# Shaping a nanobody against a MerR family regulator

A helical surface that mixes acidic side chains with hydrophobic ones poses a chemical problem. Its carboxylates give up water reluctantly unless offered polar partners, whereas its nonpolar groups favor burial. The site studied here, on a MerR family transcriptional regulator from Bacteroidota, was of this kind.

Target sequence: MLINELSKKTGVTIHTLRYYENLGLIQGTADENVKTNNYKNYDESVIERIQIIAEAKEVGFTLAEIKKMLESWFGGTLKEKELHKLFSEKIKEIDTKIKQLKQMKKRLEKVVKEVGNGLEC

Starting nanobody: QVQLVESGGGSVQAGGSLRLSCAASGNTDYTRYMGWFRQAPGKEREGVAALYTLNGYPYYADSVKGRFTVSLDNAKNTVYLQMNSLKPEDTALYYCAAREALGFSGHLDPSKYDYWGQGTQVTVSA

The predicted pose of the binder on its target:
Amino acid sequence: MLINELSKKTGVTIHTLRYYENLGLIQGTADENVKTNNYKNYDESVIERIQIIAEAKEVGFTLAEIKKMLESWFGGTLKEKELHKLFSEKIKEIDTKIKQLKQMKKRLEKVVKEVGNGLEC
Amino acid sequence: QVQLVESGGGSVQAGGSLRLSCAASGNTDYTRYMGWFRQAPGKEREGVAALYTLNGYPYYADSVKGRFTVSLDNAKNTVYLQMNSLKPEDTALYYCAAREALGFSGHLDPSKYDYWGQGTQVTVSA
């Protein structure tokens, strides 16, 4: 399929798809007789890659991390230990962010309490 | 947690059509795959059709390709299975299922799905 159809089927803009391709997250096949990249052909497996990119971004993976994940998953050399490490490190990062957000919430609660005491007086 | 309620099952003669519906409720924010599974008497549960909820991209078992169509109505959080050209071997209890994010593979693998409906019976007579 061409990039316009891929954009339609995935709901991802053409600009974002070209960005993913430039980063090596997806690949199209060019016809040697065609002079422009607008005629690259993308197979159905690229849709699955795009879905994985979207899902991984939602949980806070960077595009660089996602590239490593896709290479391990689709590259024919499954590295279970590397994937386990990648997910485990992301969980630790999320735990740190949860701790930081809780501290930010406590600081705002103290401010609200202080403002409320001044308003009641 | 997600709750799934199937409807639309029934009896039909071979060559007929049925449309199943699956209404999803609860926290569906991360249910990225929804699908239909079936279990005939004496057989294991098998995948029939599924879709990715953000773009509607479908997956089909080979045995139903060209006859069944899975679709999603995002406004109603409802997944449909249009079953055409029904055969007696399509007779089964049909389940709706949903799967949370990070579904890298196994879109028709029942062991990968987190939430299940109660099932709706489809019977196709010769």
């Amino acid at each position: 399929m061409l990039i316009n159809e891929l954009s339609k089927k995935t709901g991802v803009t053409i600009h974002t798809l070209r960005y993913y391709e430039n980063l090596g997250l997806i690949q199209g096949t060019a016809d040697e007789n065609v002079k422009t990249n607008n005629y690259k052909n993308y197979d159905e497996s690229v849709i699955e890659r795009i879905q994985i990119i979207a899902e991984a971004k939602e949980v806070g993976f960077t595009l660089a991390e996602i590239k490593k994940m896709l290479e391990s998953w689709f590259g024919g050399t499954l590295k279970e230990k590397e994937l386990h490490k990648l997910f485990s490190e992301k969980i630790k990062e999320i735990d740190t962010k949860i701790k930081q957000l809780k501290q930010m919430k406590k600081r705002l609660e103290k401010v609200v309490k202080e403002v409320g005491n001044g308003l009641e007086c | 947690q997600v709750q799934l309620v199937e409807s639309g099952g029934g009896s039909v003669q071979a060559g007929g059509s049925l449309r199943l519906s699956c209404a999803a409720s609860g926290n569906t924010d991360y249910t990225r795959y929804m699908g239909w599974f079936r279990q005939a008497p004496g057989k294991e549960r098998e995948g029939v059709a599924a879709l990715y909820t953000l773009n509607g991209y479908p997956y089909y078992a080979d045995s139903v390709k060209g006859r069944f169509t899975v679709s999603l109505d995002n406004a109603k959080n409802t997944v449909y299975l249009q079953m055409n050209s029904l055969k007696p071997e399509d007779t089964a209890l049909y389940y709706c299922a949903a799967r949370e994010a990070l579904g890298f593979s196994g879109h028709l693998d029942p062991s990968k799905y987190d939430y299940w409906g109660q099932g709706t019976q489809v019977t196709v007579s010769a």

All structures and outcomes below were computed, and none was verified by experiment. Numbering runs sequentially along each chain, without an antibody scheme. Every mutant was made from the running best, initially the starting nanobody, and all replacements were in the binder.

## 1. R32N

R32N left the binder's predicted hold on the target looser than that of the running best. In CDR1, R32 had formed a salt bridge with target E58. Asparagine is shorter and uncharged, so it probably could not replace that pairing, although the mutant gave no reliable pose to inspect.

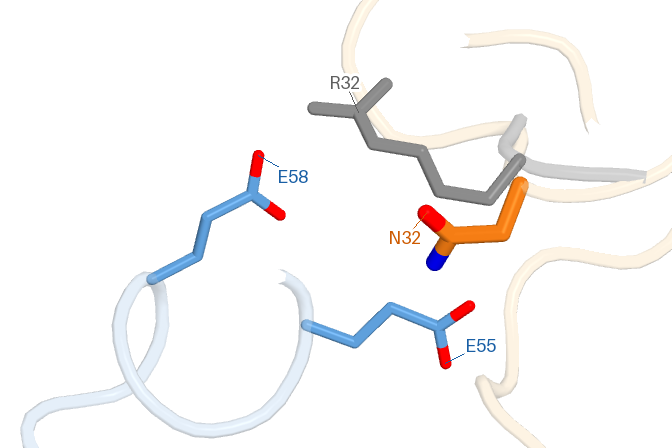
R32N laid onto the earlier design's pose, with the old side chain gray, the new one orange, and target E55 and E58 blue. The close-ups each come from a single predicted structure, whose polar contacts are dashed; the text counts only contacts that most of the models share.

## 2. L54R

L54R was computed to be better than the running best and was carried forward. The CDR2 leucine had made no lasting contact, whereas arginine formed a salt bridge with target E58. Target E55 also changed partners, losing hydrogen bonds from binder Y33 and G103 but gaining one from Y52, along with a salt bridge from R32. Added positive charge seemed to suit this acidic patch.

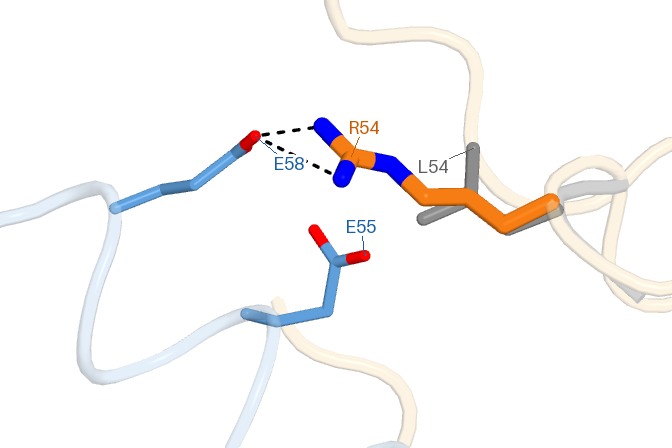
L54R beside target E55 and E58.

## 3. L102N

The L102N mutant, modelled with the target, was seemingly a weaker binder than the running best. In CDR3, L102 had rested against target E55 and F87. The mutant could not be placed with confidence, but a polar amide would plausibly be a poor substitute for leucine beside an aromatic ring.

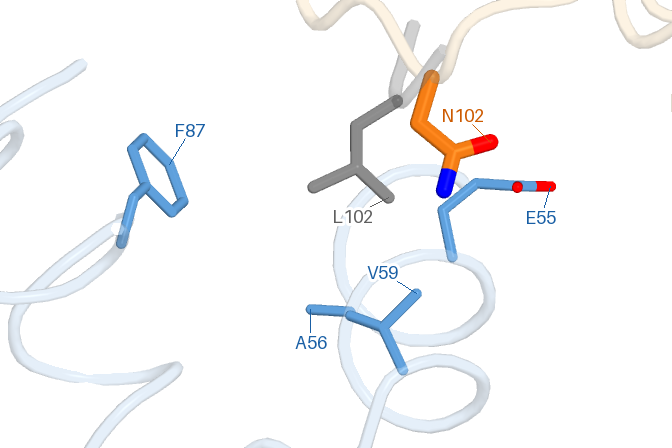
L102N with target E55, A56, V59 and F87.

## 4. R32W/Y52L

R32W/Y52L left the predicted grip far looser than that of the running best. R32 had paired with target E55 and E58, while Y52 in CDR2 had lain against target Q51 and E55 and hydrogen-bonded to the latter. Neither new side chain could supply the same chemistry, and no dependable pose emerged. The loss could not be divided between the replacements.

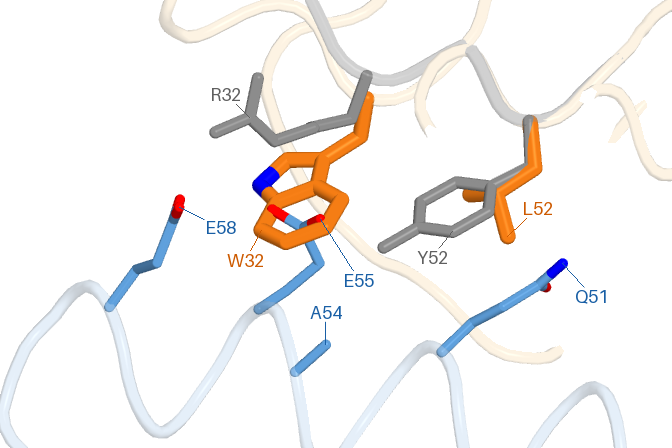
R32W/Y52L laid onto the earlier design's pose, near target Q51, A54, E55 and E58.

## 5. F104H/S105G

F104H/S105G came out far better in the calculation and became the running best. In CDR3, F104 had packed against target I52, M69, W73 and F87, while S105 only grazed E48 and W73. Histidine instead lay against W73 and F74 and hydrogen-bonded to E48, as did the backbone of G105. Binder H107 lost its own bond to E48, and L102 gained contact with target I52.

Histidine can serve aromatic and acidic neighbors at once, and glycine may have let the loop approach more closely. Neither was tested alone, so the credit belonged to the pair.

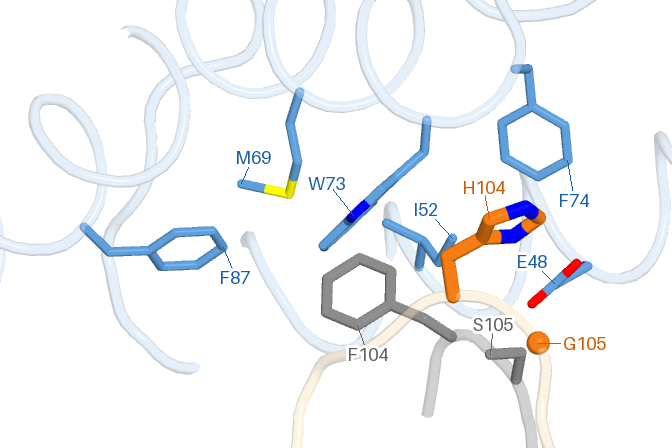
F104H/S105G among target E48, I52, M69, W73, F74 and F87.

## 6. Y30F/Y52L

Modelled in complex, Y30F/Y52L appeared to bind far more weakly than the running best. Y30 in CDR1 had only brushed target E58, and phenylalanine found no steady partner. L52 touched target I47, E48 and Q51 but lacked the tyrosine's packing and hydrogen bond with E55, while binder Y33 shifted from Q51 to E48. Position 52 was the likelier culprit, though this mutant did not isolate it.

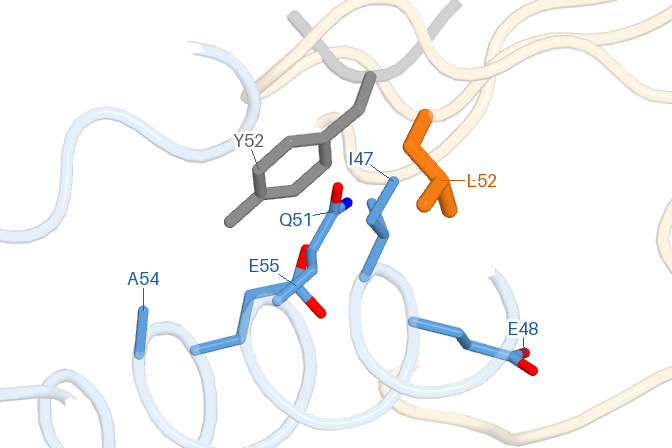
Y52L with target I47, E48, Q51, A54 and E55.

## 7. Y52F/Y57F

Y52F/Y57F loosened the predicted hold greatly relative to the running best. Both CDR2 rings stayed in contact, F52 with target Q51 and E55, and F57 with target I47 and now K9. Gone were the hydrogen bonds from Y52 to E55 and from Y57 to E44. Ring packing alone was apparently insufficient, and at least one of the hydroxyls seemed important.

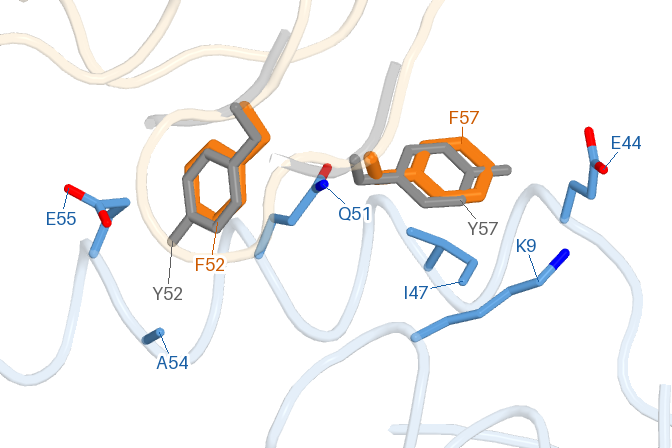
Y52F/Y57F with target K9, E44, I47, Q51, A54 and E55.

## 8. Y52I

Against the running best, Y52I was computed to be far worse. Isoleucine still touched target Q51 but no longer reached E55, and binder Y33 lost its hold on Q51. This lone replacement showed that the position mattered in itself, probably because a short, branched hydrocarbon has neither tyrosine's reach nor its hydrogen-bond donor.

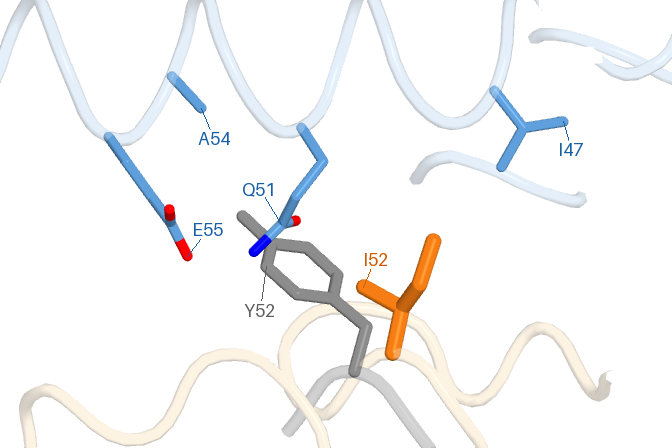
Y52I near target I47, Q51, A54 and E55.

## 9. Y52S

The modelled Y52S mutant was seemingly a far weaker binder than the running best. Serine hydrogen-bonded to target Q51 but gave up the tyrosine's packing and its bond to E55. Binder R54 also lost a salt bridge with E55. A hydroxyl so near the backbone apparently could not stand in for one at the tip of a ring.

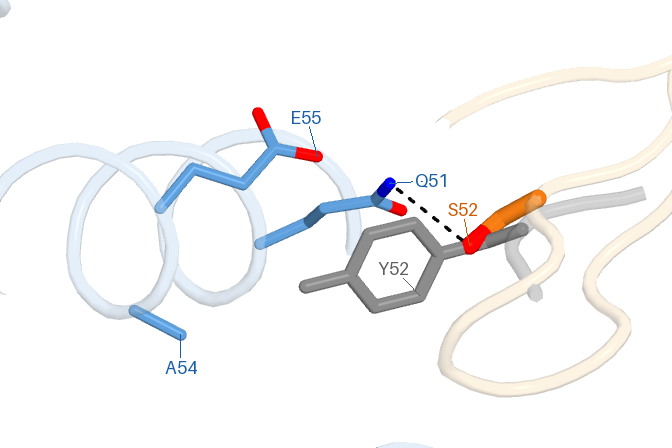
Y52S near target Q51, A54 and E55.

## 10. N55E/Y57F

N55E/Y57F left the predicted hold looser than that of the running best. Binder N55, in CDR2, had hydrogen-bonded to the backbone of target K9 and T10, whereas glutamate merely leaned on T10. F57 kept contact with target I47 but lost the bond to E44. Each replacement removed a donor, and either or both could have caused the decline.

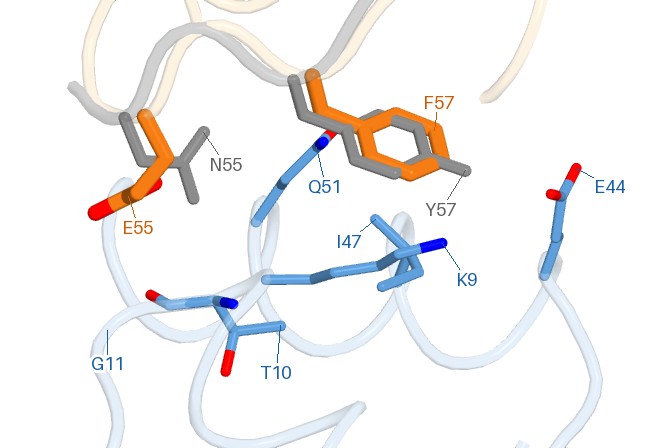
N55E/Y57F with target K9, T10, G11, E44, I47 and Q51.

## 11. Y33H

Y33H was computed to be roughly equivalent to the running best and was not adopted. In CDR1, Y33 had packed against target Q51 and hydrogen-bonded to it, while the smaller histidine scarcely reached it. Those contacts seemed dispensable, a reminder that a visible hydrogen bond need not contribute much.

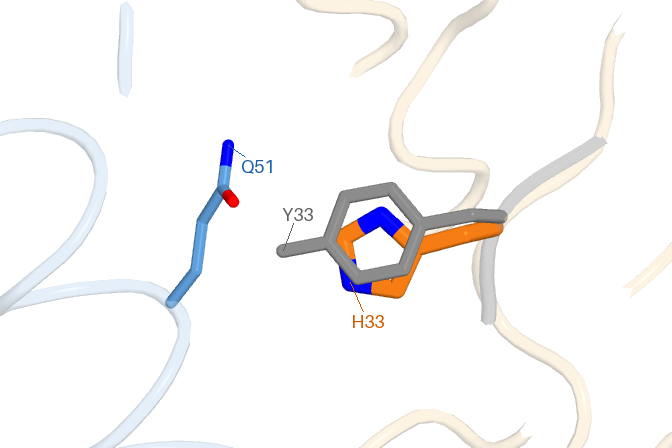
Y33H beside target Q51.

## 12. L102F

In the model, L102F was seemingly a stronger binder, and it became the running best. Leucine had by then been touching target I52, E55, A56, M69 and F87. Phenylalanine exchanged M69 for V59 and kept the rest, its larger ring perhaps filling this mostly nonpolar hollow better. Elsewhere, binder Y30 settled against target E58, and H107 regained its hydrogen bond to E48.

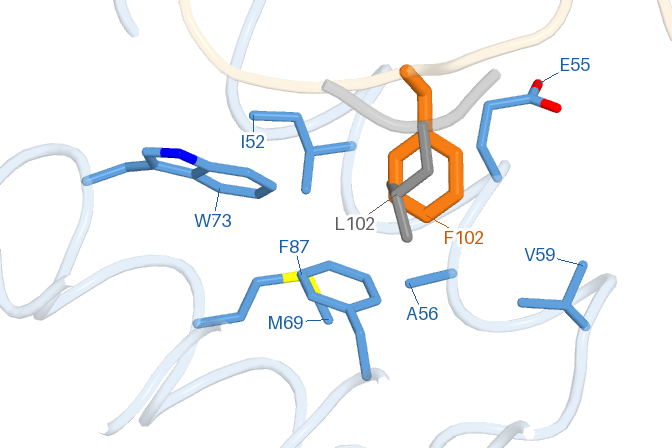
L102F among target I52, E55, A56, V59, M69, W73 and F87.

## 13. F102R

F102R left the predicted grip far looser than that of the running best. Arginine kept none of the ring's contacts with target I52, E55, A56, V59 and F87. Despite the nearby glutamate, burying a charge among nonpolar groups was probably too costly. As with asparagine earlier, the result pointed to a preference for hydrophobic bulk here.

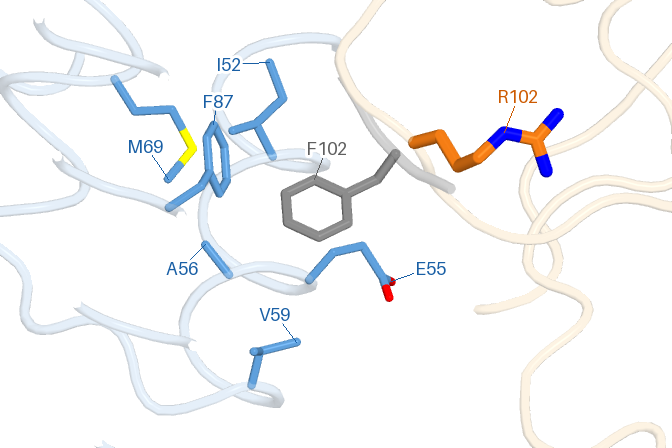
F102R with target I52, E55, A56, V59, M69 and F87.

## 14. Y57L

The calculation placed Y57L below the running best. Leucine packed against target K9 and I47 but could not hydrogen-bond to E44, and binder N55 lost its bonds to the backbone of K9 and T10. The tyrosine may therefore have both anchored this edge of CDR2 and helped position its neighbor.

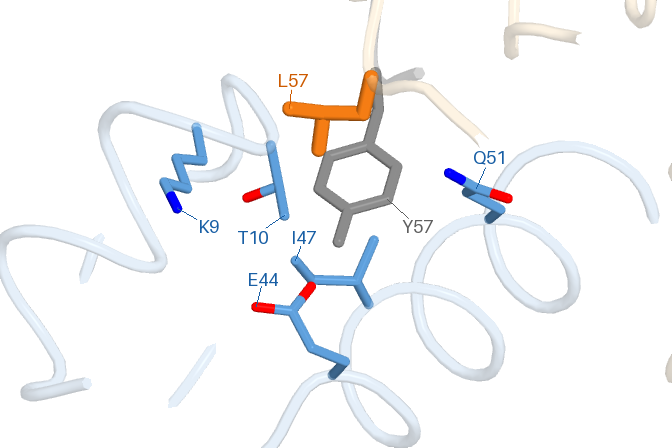
Y57L near target K9, T10, E44, I47 and Q51.

## 15. Y30S/Y57L

Y30S/Y57L, modelled with the target, appeared to bind more weakly than the running best. Serine gave up the packing of Y30 against target E58. L57 behaved as it had alone, with the same loss of bonds to target E44, K9 and T10. Since Y57L sufficed for a decline, the role of position 30 remained uncertain.

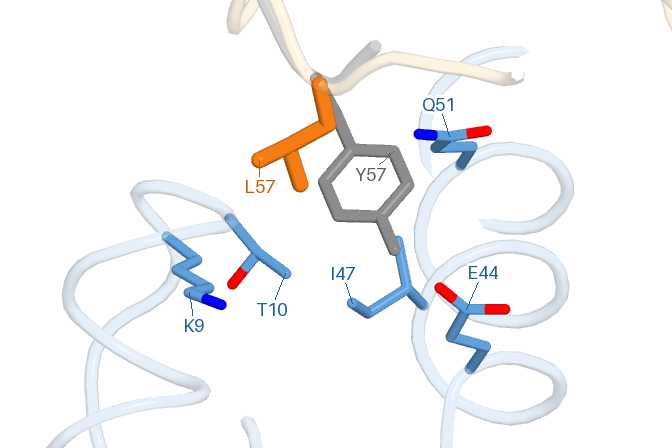
Y57L in the double mutant, with target K9, T10, E44, I47 and Q51.

## 16. Y52L

Y52L left the predicted hold far looser than that of the running best. Leucine touched only target Q51, abandoning E55, while binder Y33 lost Q51 and Y30 lost E58. Leucine alone thus produced a large decline, supporting the inference that it had harmed the earlier double mutants containing it.

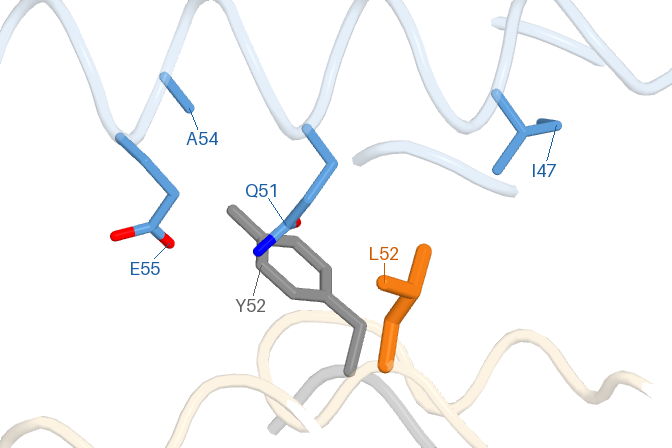
Y52L near target I47, Q51, A54 and E55.

## What the target wanted from a binder

The overall best design carried L54R, L102F, F104H and S105G. It was predicted to be far better than the start, and its interface was modelled with confidence.

Its sequence: QVQLVESGGGSVQAGGSLRLSCAASGNTDYTRYMGWFRQAPGKEREGVAALYTRNGYPYYADSVKGRFTVSLDNAKNTVYLQMNSLKPEDTALYYCAAREAFGHGGHLDPSKYDYWGQGTQVTVSA

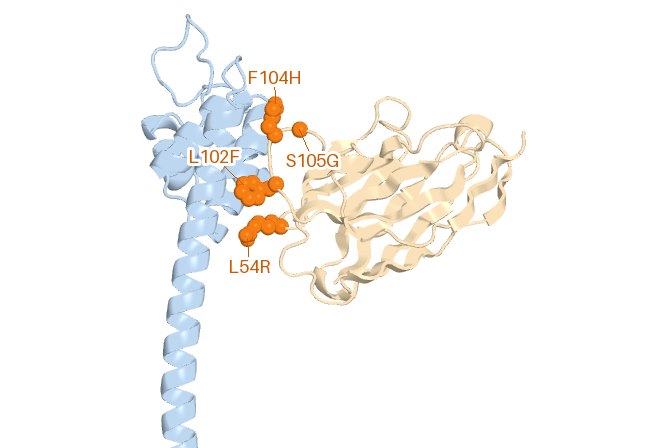
The whole final complex, with the target pale blue, the binder pale orange, and side chains that differ from the start as orange spheres.

The predictions favored arginines at binder positions 32 and 54, facing target E55 and E58, and tyrosine at 52, spanning Q51 and E55. Every mutant that replaced Y52 fared far worse. At the edge of the site, they favored Y57 for its bond to target E44 and, less certainly, N55 against the backbone of K9 and T10. Binder Y59 hydrogen-bonded to target Q51 but was never varied, while position 33 tolerated histidine.

In CDR3, the predictions favored a large hydrophobic side chain at 102, with phenylalanine the best tried, against target I52, A56, V59 and F87. They also favored H104 and G105 together, which met target E48 while the histidine lay against W73 and F74.

The changes to avoid, by these predictions, were polar or charged groups at 102, loss of the positive charge at 32, and removal of the donors that reached the glutamates from 52 and 57.